# Editing an antibody against the toxin HicA

Target, the bacterial toxin HicA: MSFNPLRQLLLRLGFEERVRGSHHIFRKDCVEELINLQRDGSKAKVYQVRQVRAMIVRYGHNNEG

Starting antibody Fv, numbered sequentially along each chain: VH: EVQLVESGGNLVQPGGSLRLSCEVSGFTFRRYWMSWVRQAPGQGLEWLSIIWPSGLTYYAESVKDRFTISRPDSKNTLYLQMNSLRAEDTGTYFCARAARETPHELDVWGQGTTVTVSS VL: DIQMTQSPSSLSASVGDRVTITCQASQDIGDDLNWYQQKPGKAPKLLIYGASNLATGVSSKFSGSGSGTHFTLTISSLQPEDIATYYCQQGDDEPLSFGGGTKVEIK

The two are predicted to dock like this:
């Protein structure tokens, strides 16, 4: 999945972004874990896409309000 | 104060099983990625497995299908179930906490528990 | 999988010497390189994360540099308490991997 669409998805879901070196770190009050993205060329890293998918599954039921 | 305390290391025969525990304190366990890392006697560090706050897991190929990492919701304890043990699994086993923001920076380590696999 | 090659495997230096340890990755890992110190009989301790950032409570005698595939750890003035094995570790992808270690001793 491309980095920019995934980043924009998180921003539209209400996450706040902070940048530390190559890491883009996303926080949202009702989500306890922090989301980490990095560019791999134009794409996001595979393990980070897995993190975002898992976060949506774990918190999507509780955060659909 | 953040603490990780491993236990359960023992002498076992090849083909045997062992369950390691890592009791944590001083931080909100459910928010952090956790890893197991081992060190054979006189050798370097070998990463074994990670478990995410979500429960997602990943394993080094050397232990895949033999070892299982877990973090039951109701406990401040990380586990490593080790099955089908081999002589090359002998070593000191550390649990490690990842940094809050990044899953692959291991910022706190326990003191380790020793596993010996021998006839 | 990403292989980490660390050199030298061991070194001896005098008290006060500047010590440099190198680490090479088998592919570009950006700045996702960490350094650990392991004193004899002890657990590893994070020294440097993200190639160049000091971990909390770590002396500024330690510094890290590099990006991509080549990285260095420097100890500005070696002291007896720095006798340890030092490991690099890539954090770019799973599985994580460590270098083979550099054992540092005092002459």
């Amino acid at each position: 999945m491309s980095f920019n669409p995934l980043r924009q998805l998180l921003l539209r879901l209400g996450f706040e972004e902070r940048v530390r070196g190559s890491h883009h770190i996303f926080r949202k009050d009702c989500v306890e874990e922090l989301i980490n993205l990095q560019r791999d060329g134009s794409k996001a890293k595979v393990y980070q896409v897995r993190q975002v998918r898992a976060m949506i599954v774990r918190y999507g039921h509780n955060n659909e309000g | 104060e953040v603490q990780l305390v491993e236990s359960g290391g023992n002498l076992v025969q090849p083909g045997g099983s062992l369950r390691l525990s890592c009791e944590v304190s001083g931080f909100t366990f459910r928010r952090y990625w956790m890893s197991w890392v081992r060190q054979a006697p006189g050798q370097g560090l070998e990463w074994l497995s990670i478990i995410w706050p979500s429960g997602l897991t990943y394993y080094a190929e050397s232990v895949k299908d033999r070892f299982t990492i877990s973090r039951p919701d109701s406990k401040n304890t990380l586990y490593l179930q080790m099955n089908s043990l081999r002589a090359e699994d002998t070593g000191t086993y550390f649990c490690a906490r990842a940094a809050r923001e990044t899953p692959h920076e291991l910022d706190v380590w326990g003191q380790g528990t020793t596993v010996t696999v021998s006839s | 999988d990403i292989q980490m090659t660390q050199s030298p495997s061991s070194l001896s230096a005098s008290v006060g010497d500047r010590v440099t340890i190198t680490c090479q990755a088998s592919q570009d890992i950006g700045d996702d390189l960490n350094w650990y110190q392991q004193k004899p009989g002890k657990a590893p301790k994070l020294l440097i994360y993200g190639a160049s950032n000091l971990a909390t409570g770590v002396s500024s005698k330690f510094s890290g540099s590099g990006s991509g595939t080549h990285f260095t750890l420097t100890i500005s003035s070696l002291q007896p308490e720095d006798i340890a094995t030092y490991y690099c570790q890539q954090g770019d992808d799973e599985p994580l991997s460590f270098g083979g270690g550099t054992k540092v001793e005092i002459k």

All structures and binding changes here are computational predictions, and none has been observed in an experiment.

## 1. What do heavy Y58F and E101T do alongside light D32E and Y49D?

Result: The mutant is a poorer predicted binder than the starting design, which stays as the template for further edits. In CDR-H3, heavy T101 still touches target I25 but lacks glutamate's salt bridge to target R18 and its packing on L34. Light E32 gives up a salt bridge to target K45, and light D49 loses tyrosine's contact with target R20. These losses may together outweigh heavy F58's closer packing on target R50.

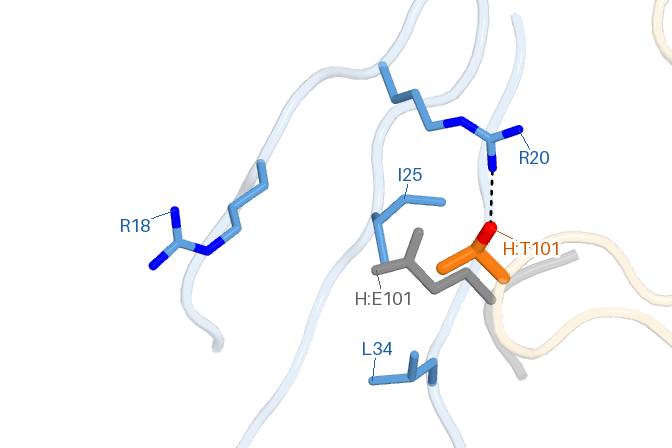
Heavy E101T near target R18, R20, I25 and L34, with the old side chain gray, the new one orange and the target blue. Each close-up shows one of several predicted models, with close polar atoms joined by dashes; some don't hold up in repeat predictions, and the text doesn't count them.

## 2. How does heavy G55L affect binding?

Result: Predicted binding is essentially unchanged, and the template stays. Neither glycine nor leucine makes a lasting target contact from this spot in CDR-H2, so the added hydrophobic surface apparently has nothing to cover.

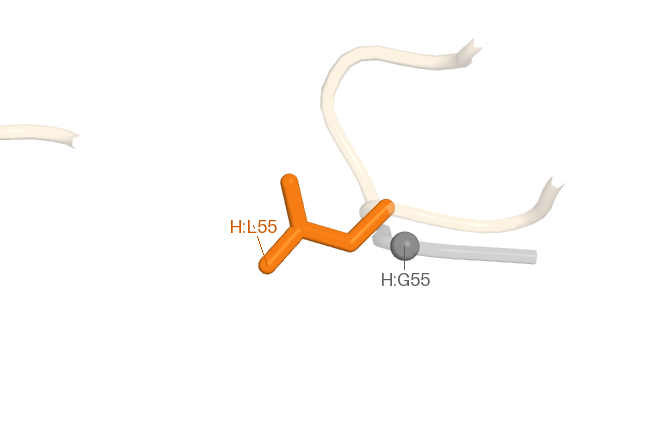
Heavy G55L, with no target residue near enough to draw.

## 3. What happens with heavy R31Y, P53K, R100A and H104I?

Result: The combination is computed to be strongly unfavorable and is dropped. In the template, heavy R31 pairs with target E32, heavy R100 hydrogen-bonds to that residue's backbone, and heavy P53 and H104 rest on target E33 and Y47. The mutant cannot be placed reliably, so its contacts are unknown, but removing both arginines plausibly weakens the hold on the target's acidic loop.

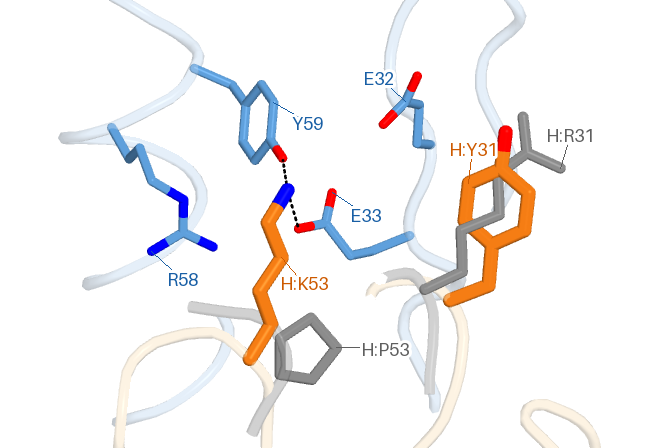
Heavy P53K and R31Y near target E32, E33, R58 and Y59.

## 4. What comes of heavy H104F with light G30D and D92S?

Result: This mutant is a better predicted binder and becomes the template. Heavy F104 lies against target Y47 as histidine did, offering a less polar ring, and heavy W33 and Y58 now join it there. Light D30 reaches target S22, which glycine did not. Light S92 trades a salt bridge to target K45 for a hydrogen bond while keeping its backbone bond. Fuller packing around target Y47 may help, though the edits are not tested separately.

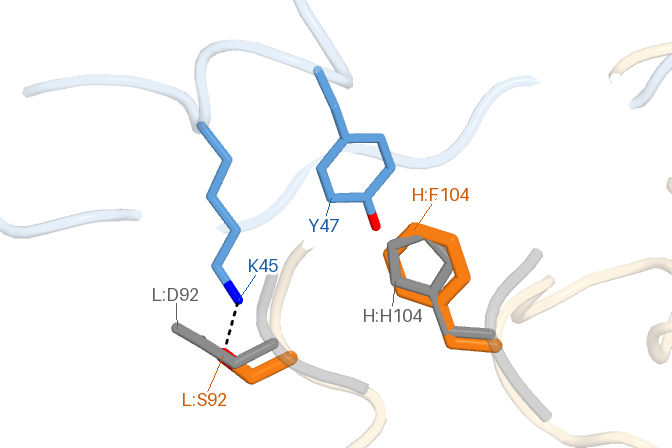
Light D92S and heavy H104F near target K45 and Y47.

## 5. How does the template respond to heavy R31K, Y58N and T102E?

Result: The edits are computed to be unfavorable and are set aside. Heavy K31 retains its charge and touches target E32, yet the salt bridge disappears. Heavy N58 only grazes target R50, where tyrosine covered both R50 and Y47. Heavy E102 gains a salt bridge to target R20 and a hydrogen bond to N36, seemingly too little compensation.

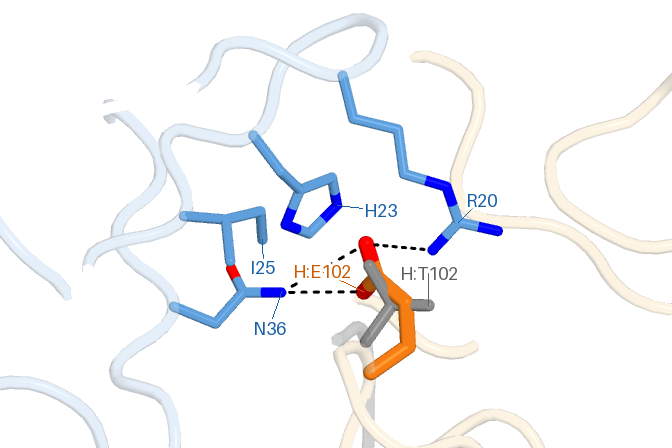
Heavy T102E near target R20, H23, I25 and N36.

## 6. What is the effect of heavy S54D and F104V plus light E94P?

Result: The mutant is a comparable predicted binder, so the template is unchanged. Heavy V104 has only a faint contact with target Y47, while light P94 settles against that ring more closely than glutamate did. These changes may offset each other. Heavy D54, like serine, merely brushes target A54 and R58.

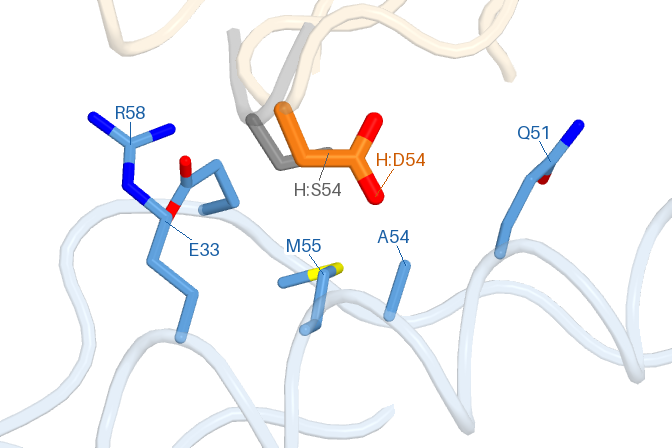
Heavy S54D near target E33, Q51, A54, M55 and R58.

## 7. What if heavy E101S joins light D31V, D32N and D93I?

Result: The mutant is a much poorer predicted binder and is discarded. No dependable bound arrangement emerges. The edits remove acidic side chains that, in the template, link heavy E101 to target R18 and R20, light D31 to target S22, and light D32 to target H23, Q38 and K45. Light D93 was peripheral. Losing so much charge opposite a basic surface is a likely cause.

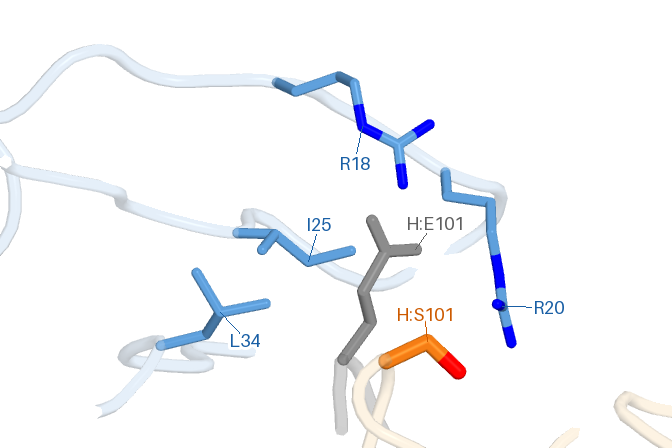
Heavy E101S overlaid on the template's pose, near target R18, R20, I25 and L34.

## 8. What does light E94P do alone?

Result: The edit is computed to be roughly neutral and is not adopted here. Proline's nonpolar ring in CDR-L3 again meets target Y47, and neighboring light D93 gains a salt bridge to target K45. These additions bring no clear predicted benefit.

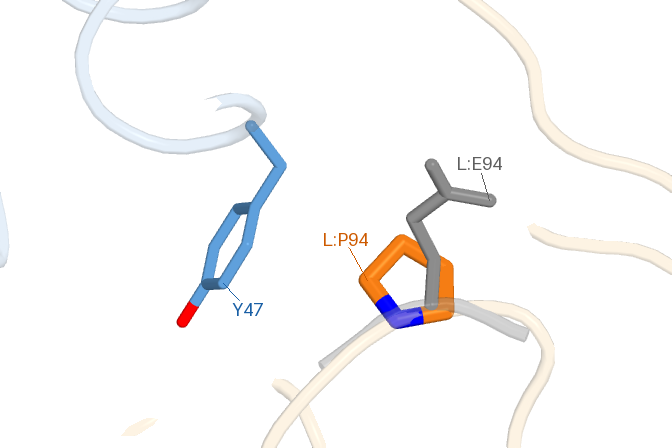
Light E94P beside target Y47.

## 9. How does heavy T102H fare with light D32N, A55H and E94P?

Result: Together they are computed to be favorable, and all four enter the template. Light P94 rests on target Y47, and heavy W52 shifts toward the same ring while hydrogen-bonding to target Q51. Heavy S54 gains a backbone bond to target E33.

There are losses too. Light N32 keeps only the bond to target Q38, giving up H23 and K45, and heavy H102 loses threonine's bond to target R20. Light position 55 stays out of contact. The gain may reflect CDR-H2 settling differently, but the contacts do not single out an edit.

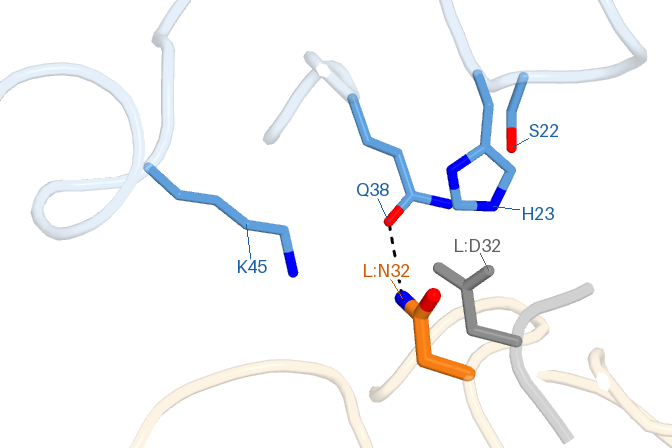
Light D32N near target S22, H23, Q38 and K45.

## 10. What follows from heavy R30T and F104H with light S92N?

Result: A poorer predicted binder emerges, so mutant 9 remains the template. Heavy H104 still contacts target Y47, and light N92 preserves serine's bonds to target K45. The clearest direct loss is in CDR-H1, where short, uncharged heavy T30 cannot replace arginine's salt bridge to target E32. Heavy W52 and S54 also lose their recently gained hydrogen bonds.

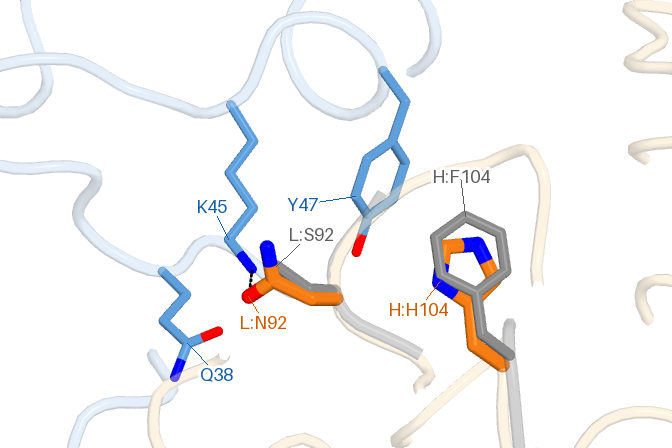
Light S92N and heavy F104H near target Q38, K45 and Y47.

## 11. What does heavy W33K change?

Result: This single edit gives a better predicted binder and is carried forward. Tryptophan in CDR-H1 lay against target L34, whereas lysine has no persistent target contact. Elsewhere, light D30 gains contacts with target S22 and Q38, while heavy W52 and light D31 each lose a hydrogen bond. Removing the bulky ring may let the antibody settle differently, or the positive charge may suit the target's acidic loop. The contacts leave the reason open.

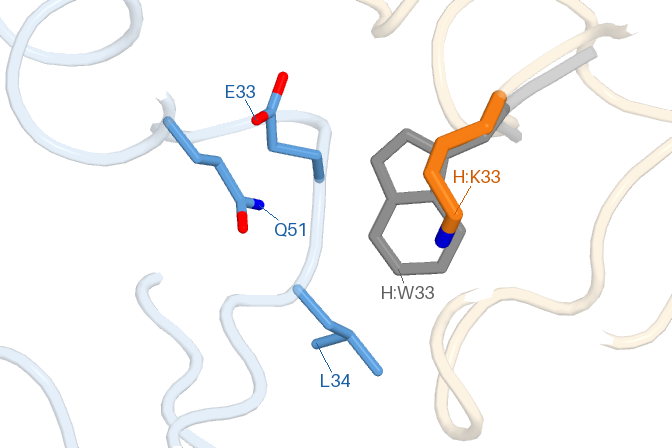
Heavy W33K near target E33, L34 and Q51.

## 12. What do heavy S54I, L56Y and Y58R do with light D31E?

Result: The set is computed to be strongly unfavorable, leaving mutant 11 as the template. Heavy I54 touches more of the target than serine did, but heavy Y56 loses leucine's contact with target Q51. Heavy R58 scarcely reaches target Y47 and loses tyrosine's hydrogen bond to target R50, a residue whose charge it now shares. Light E31 switches from target H23 to S22 and Q38, and light D30 loses contacts there. A poorer fit along the target helix may contribute.

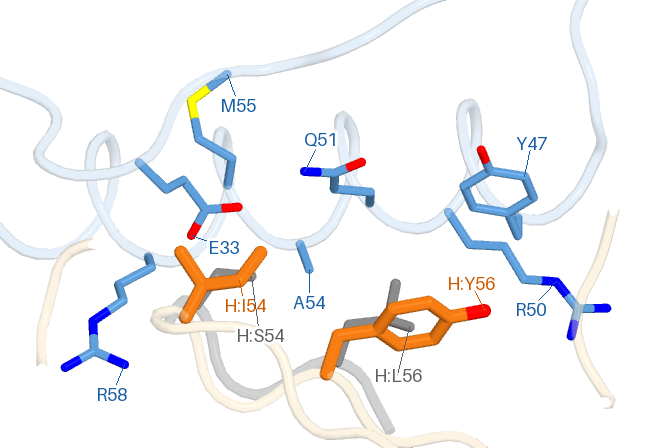
Heavy S54I and L56Y near target E33, Y47, R50, Q51, A54, M55 and R58.

## 13. How do heavy R30Y, R31K and S54R perform together?

Result: They make a poorer predicted binder and are not kept. Heavy Y30 and K31 both touch target E32, but neither retains arginine's salt bridge. Heavy R54 supplies a replacement bridge while bringing its positive charge close to target R58. That repulsion probably makes it a weak substitute for the original pair.

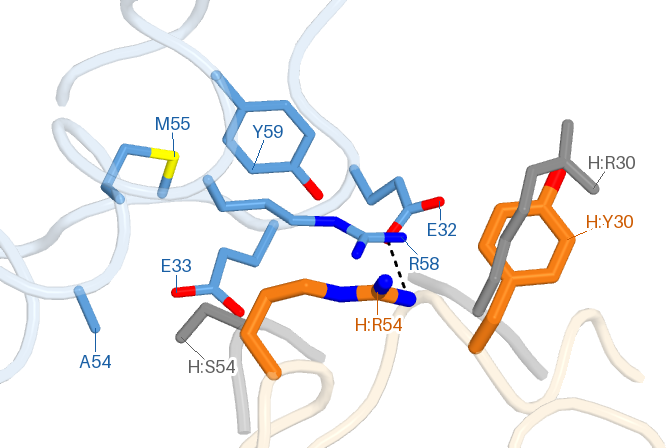
Heavy S54R and R30Y near target E32, E33, A54, M55, R58 and Y59.

## 14. What is the outcome of heavy W52F?

Result: Predicted binding stays about level, and the template keeps tryptophan. The smaller ring still covers target Q51 but no longer reaches Y47. Heavy Y58 loses its bond to target R50, while light D31 gains one to target Q38. Either aromatic side chain seems to serve here.

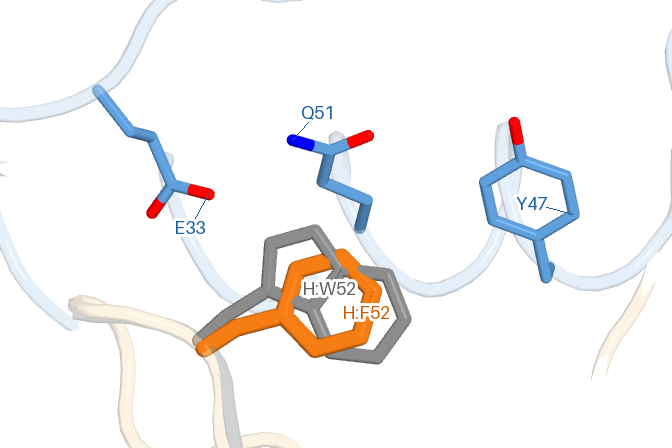
Heavy W52F near target E33, Y47 and Q51.

## 15. What about heavy P53D and L56W with light N32E and S92E?

Result: The mutant is a far poorer predicted binder and is rejected. It nevertheless adds contacts: heavy W56 spreads across the target helix, light E32 bonds to target H23, and light E92 forms a salt bridge with target K45. Heavy D53 gains hydrogen bonds too, but puts a negative charge beside target E33, where proline was neutral. That repulsion, plus contacts lost by heavy Y58 and light D30, may outweigh the gains.

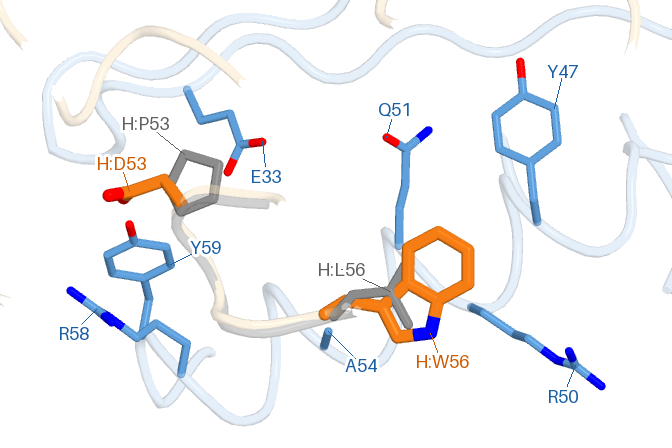
Heavy L56W and P53D near target E33, Y47, R50, Q51, A54, R58 and Y59.

## 16. What happens when heavy L56D and R100A accompany light N32T and D93E?

Result: These edits are computed to be highly unfavorable, and the template stands. Heavy D56 gains a salt bridge to target R50 but leaves Q51, and light E93 moves against target Y47. Heavy A100 cannot reproduce arginine's bond to the backbone of target E32 and hardly reaches L34. Light T32 loses the bond to target Q38. The new charge pair apparently cannot cover these losses.

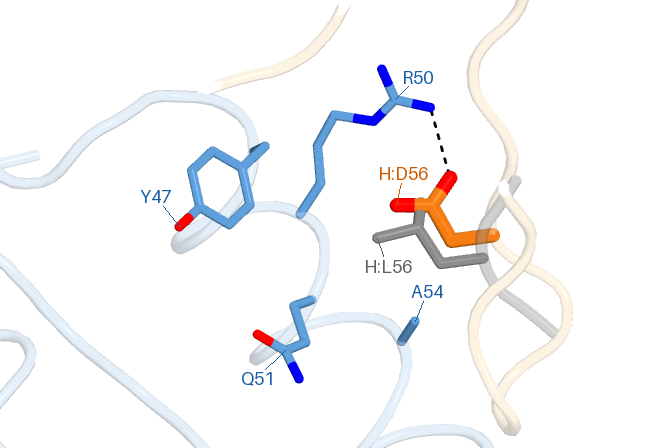
Heavy L56D near target Y47, R50, Q51 and A54.

## 17. How does a mutant with heavy R30Y, R31L, R100S and P103R fare?

Result: It is a much poorer predicted binder, and none of its edits is retained. Heavy Y30 and L31 still touch target E32, but both salt bridges are gone, as is the bond from heavy R100 to its backbone. Heavy R103 reaches target H23, which proline did not, while heavy E101 loses its bridge to target R20. Packing alone seems insufficient for target E32.

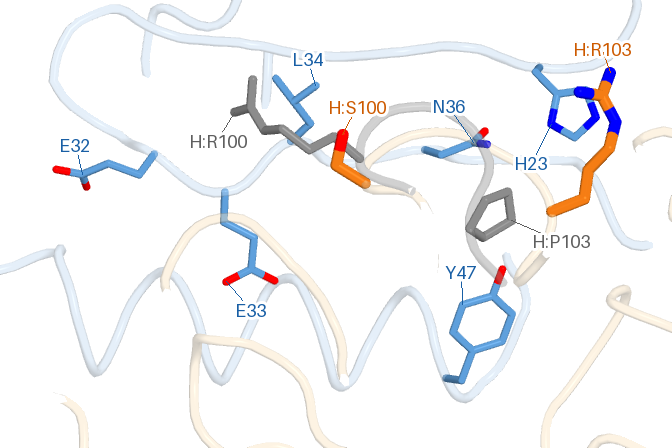
Heavy P103R and R100S near target H23, E32, E33, L34, N36 and Y47.

## 18. What do heavy R30N, S54M and F104W do with light D31S?

Result: The combination is computed to be strongly unfavorable and is left behind. Heavy M54 adds packing on target E33, and heavy W104 adds a hydrogen bond to target Y47. However, heavy N30 forfeits the salt bridge to target E32, and light S31 loses aspartate's bond to target H23. The larger side chains apparently do not make up for the missing charged ones.

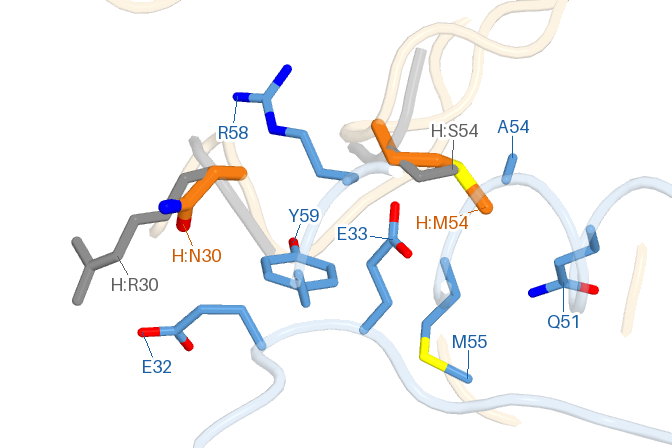
Heavy S54M and R30N near target E32, E33, Q51, A54, M55, R58 and Y59.

## The final design

Mutant 11 is the best overall, a far better predicted binder than the starting antibody, with a confidently modelled interface. It carries heavy W33K, T102H and H104F, and light G30D, D32N, A55H, D92S and E94P.

Final sequence: VH: EVQLVESGGNLVQPGGSLRLSCEVSGFTFRRYKMSWVRQAPGQGLEWLSIIWPSGLTYYAESVKDRFTISRPDSKNTLYLQMNSLRAEDTGTYFCARAAREHPFELDVWGQGTTVTVSS VL: DIQMTQSPSSLSASVGDRVTITCQASQDIDDNLNWYQQKPGKAPKLLIYGASNLHTGVSSKFSGSGSGTHFTLTISSLQPEDIATYYCQQGSDPPLSFGGGTKVEIK

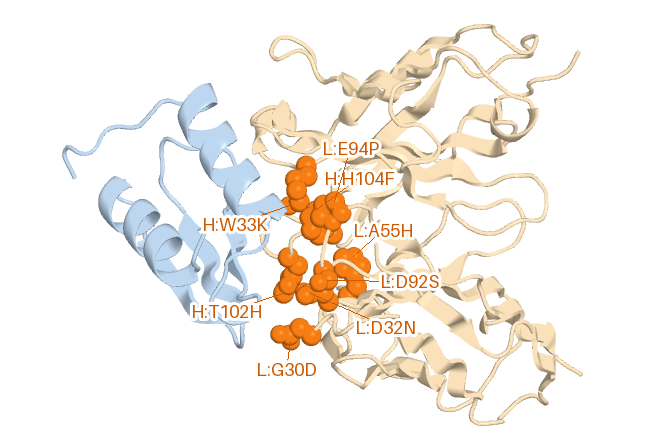
The final complex, with the target pale blue, the antibody pale orange and the changed side chains as orange spheres.

## What HicA wants from a binder

The predictions favor matching each charged patch. Heavy R30, R31 and R100 hold target E32, while heavy E101 pairs with target R18 and R20. Every mutant replacing one of these is a poorer predicted binder, even with lysine at heavy 31, although each also carries other edits. Heavy framework residue D73 adds a salt bridge to target R58.

Along the target helix bearing Y47, R50 and Q51, the predictions favor rings and moderately sized nonpolar groups: tryptophan or phenylalanine at heavy 52, leucine at 56, tyrosine at 58 and phenylalanine at 104. Light P94 fits here too, though it is neutral alone. On the light chain, short polar side chains suit the target: D30, D31 and N32 for target S22, H23 and Q38, and S92 for target K45.

Heavy 33 is computed to do better as lysine than tryptophan, the only gain isolated to one edit. The predictions argue against bulky residues at heavy 54, an acid at heavy 53 beside target E33, and giving up established salt bridges at target E32 for extra contacts elsewhere.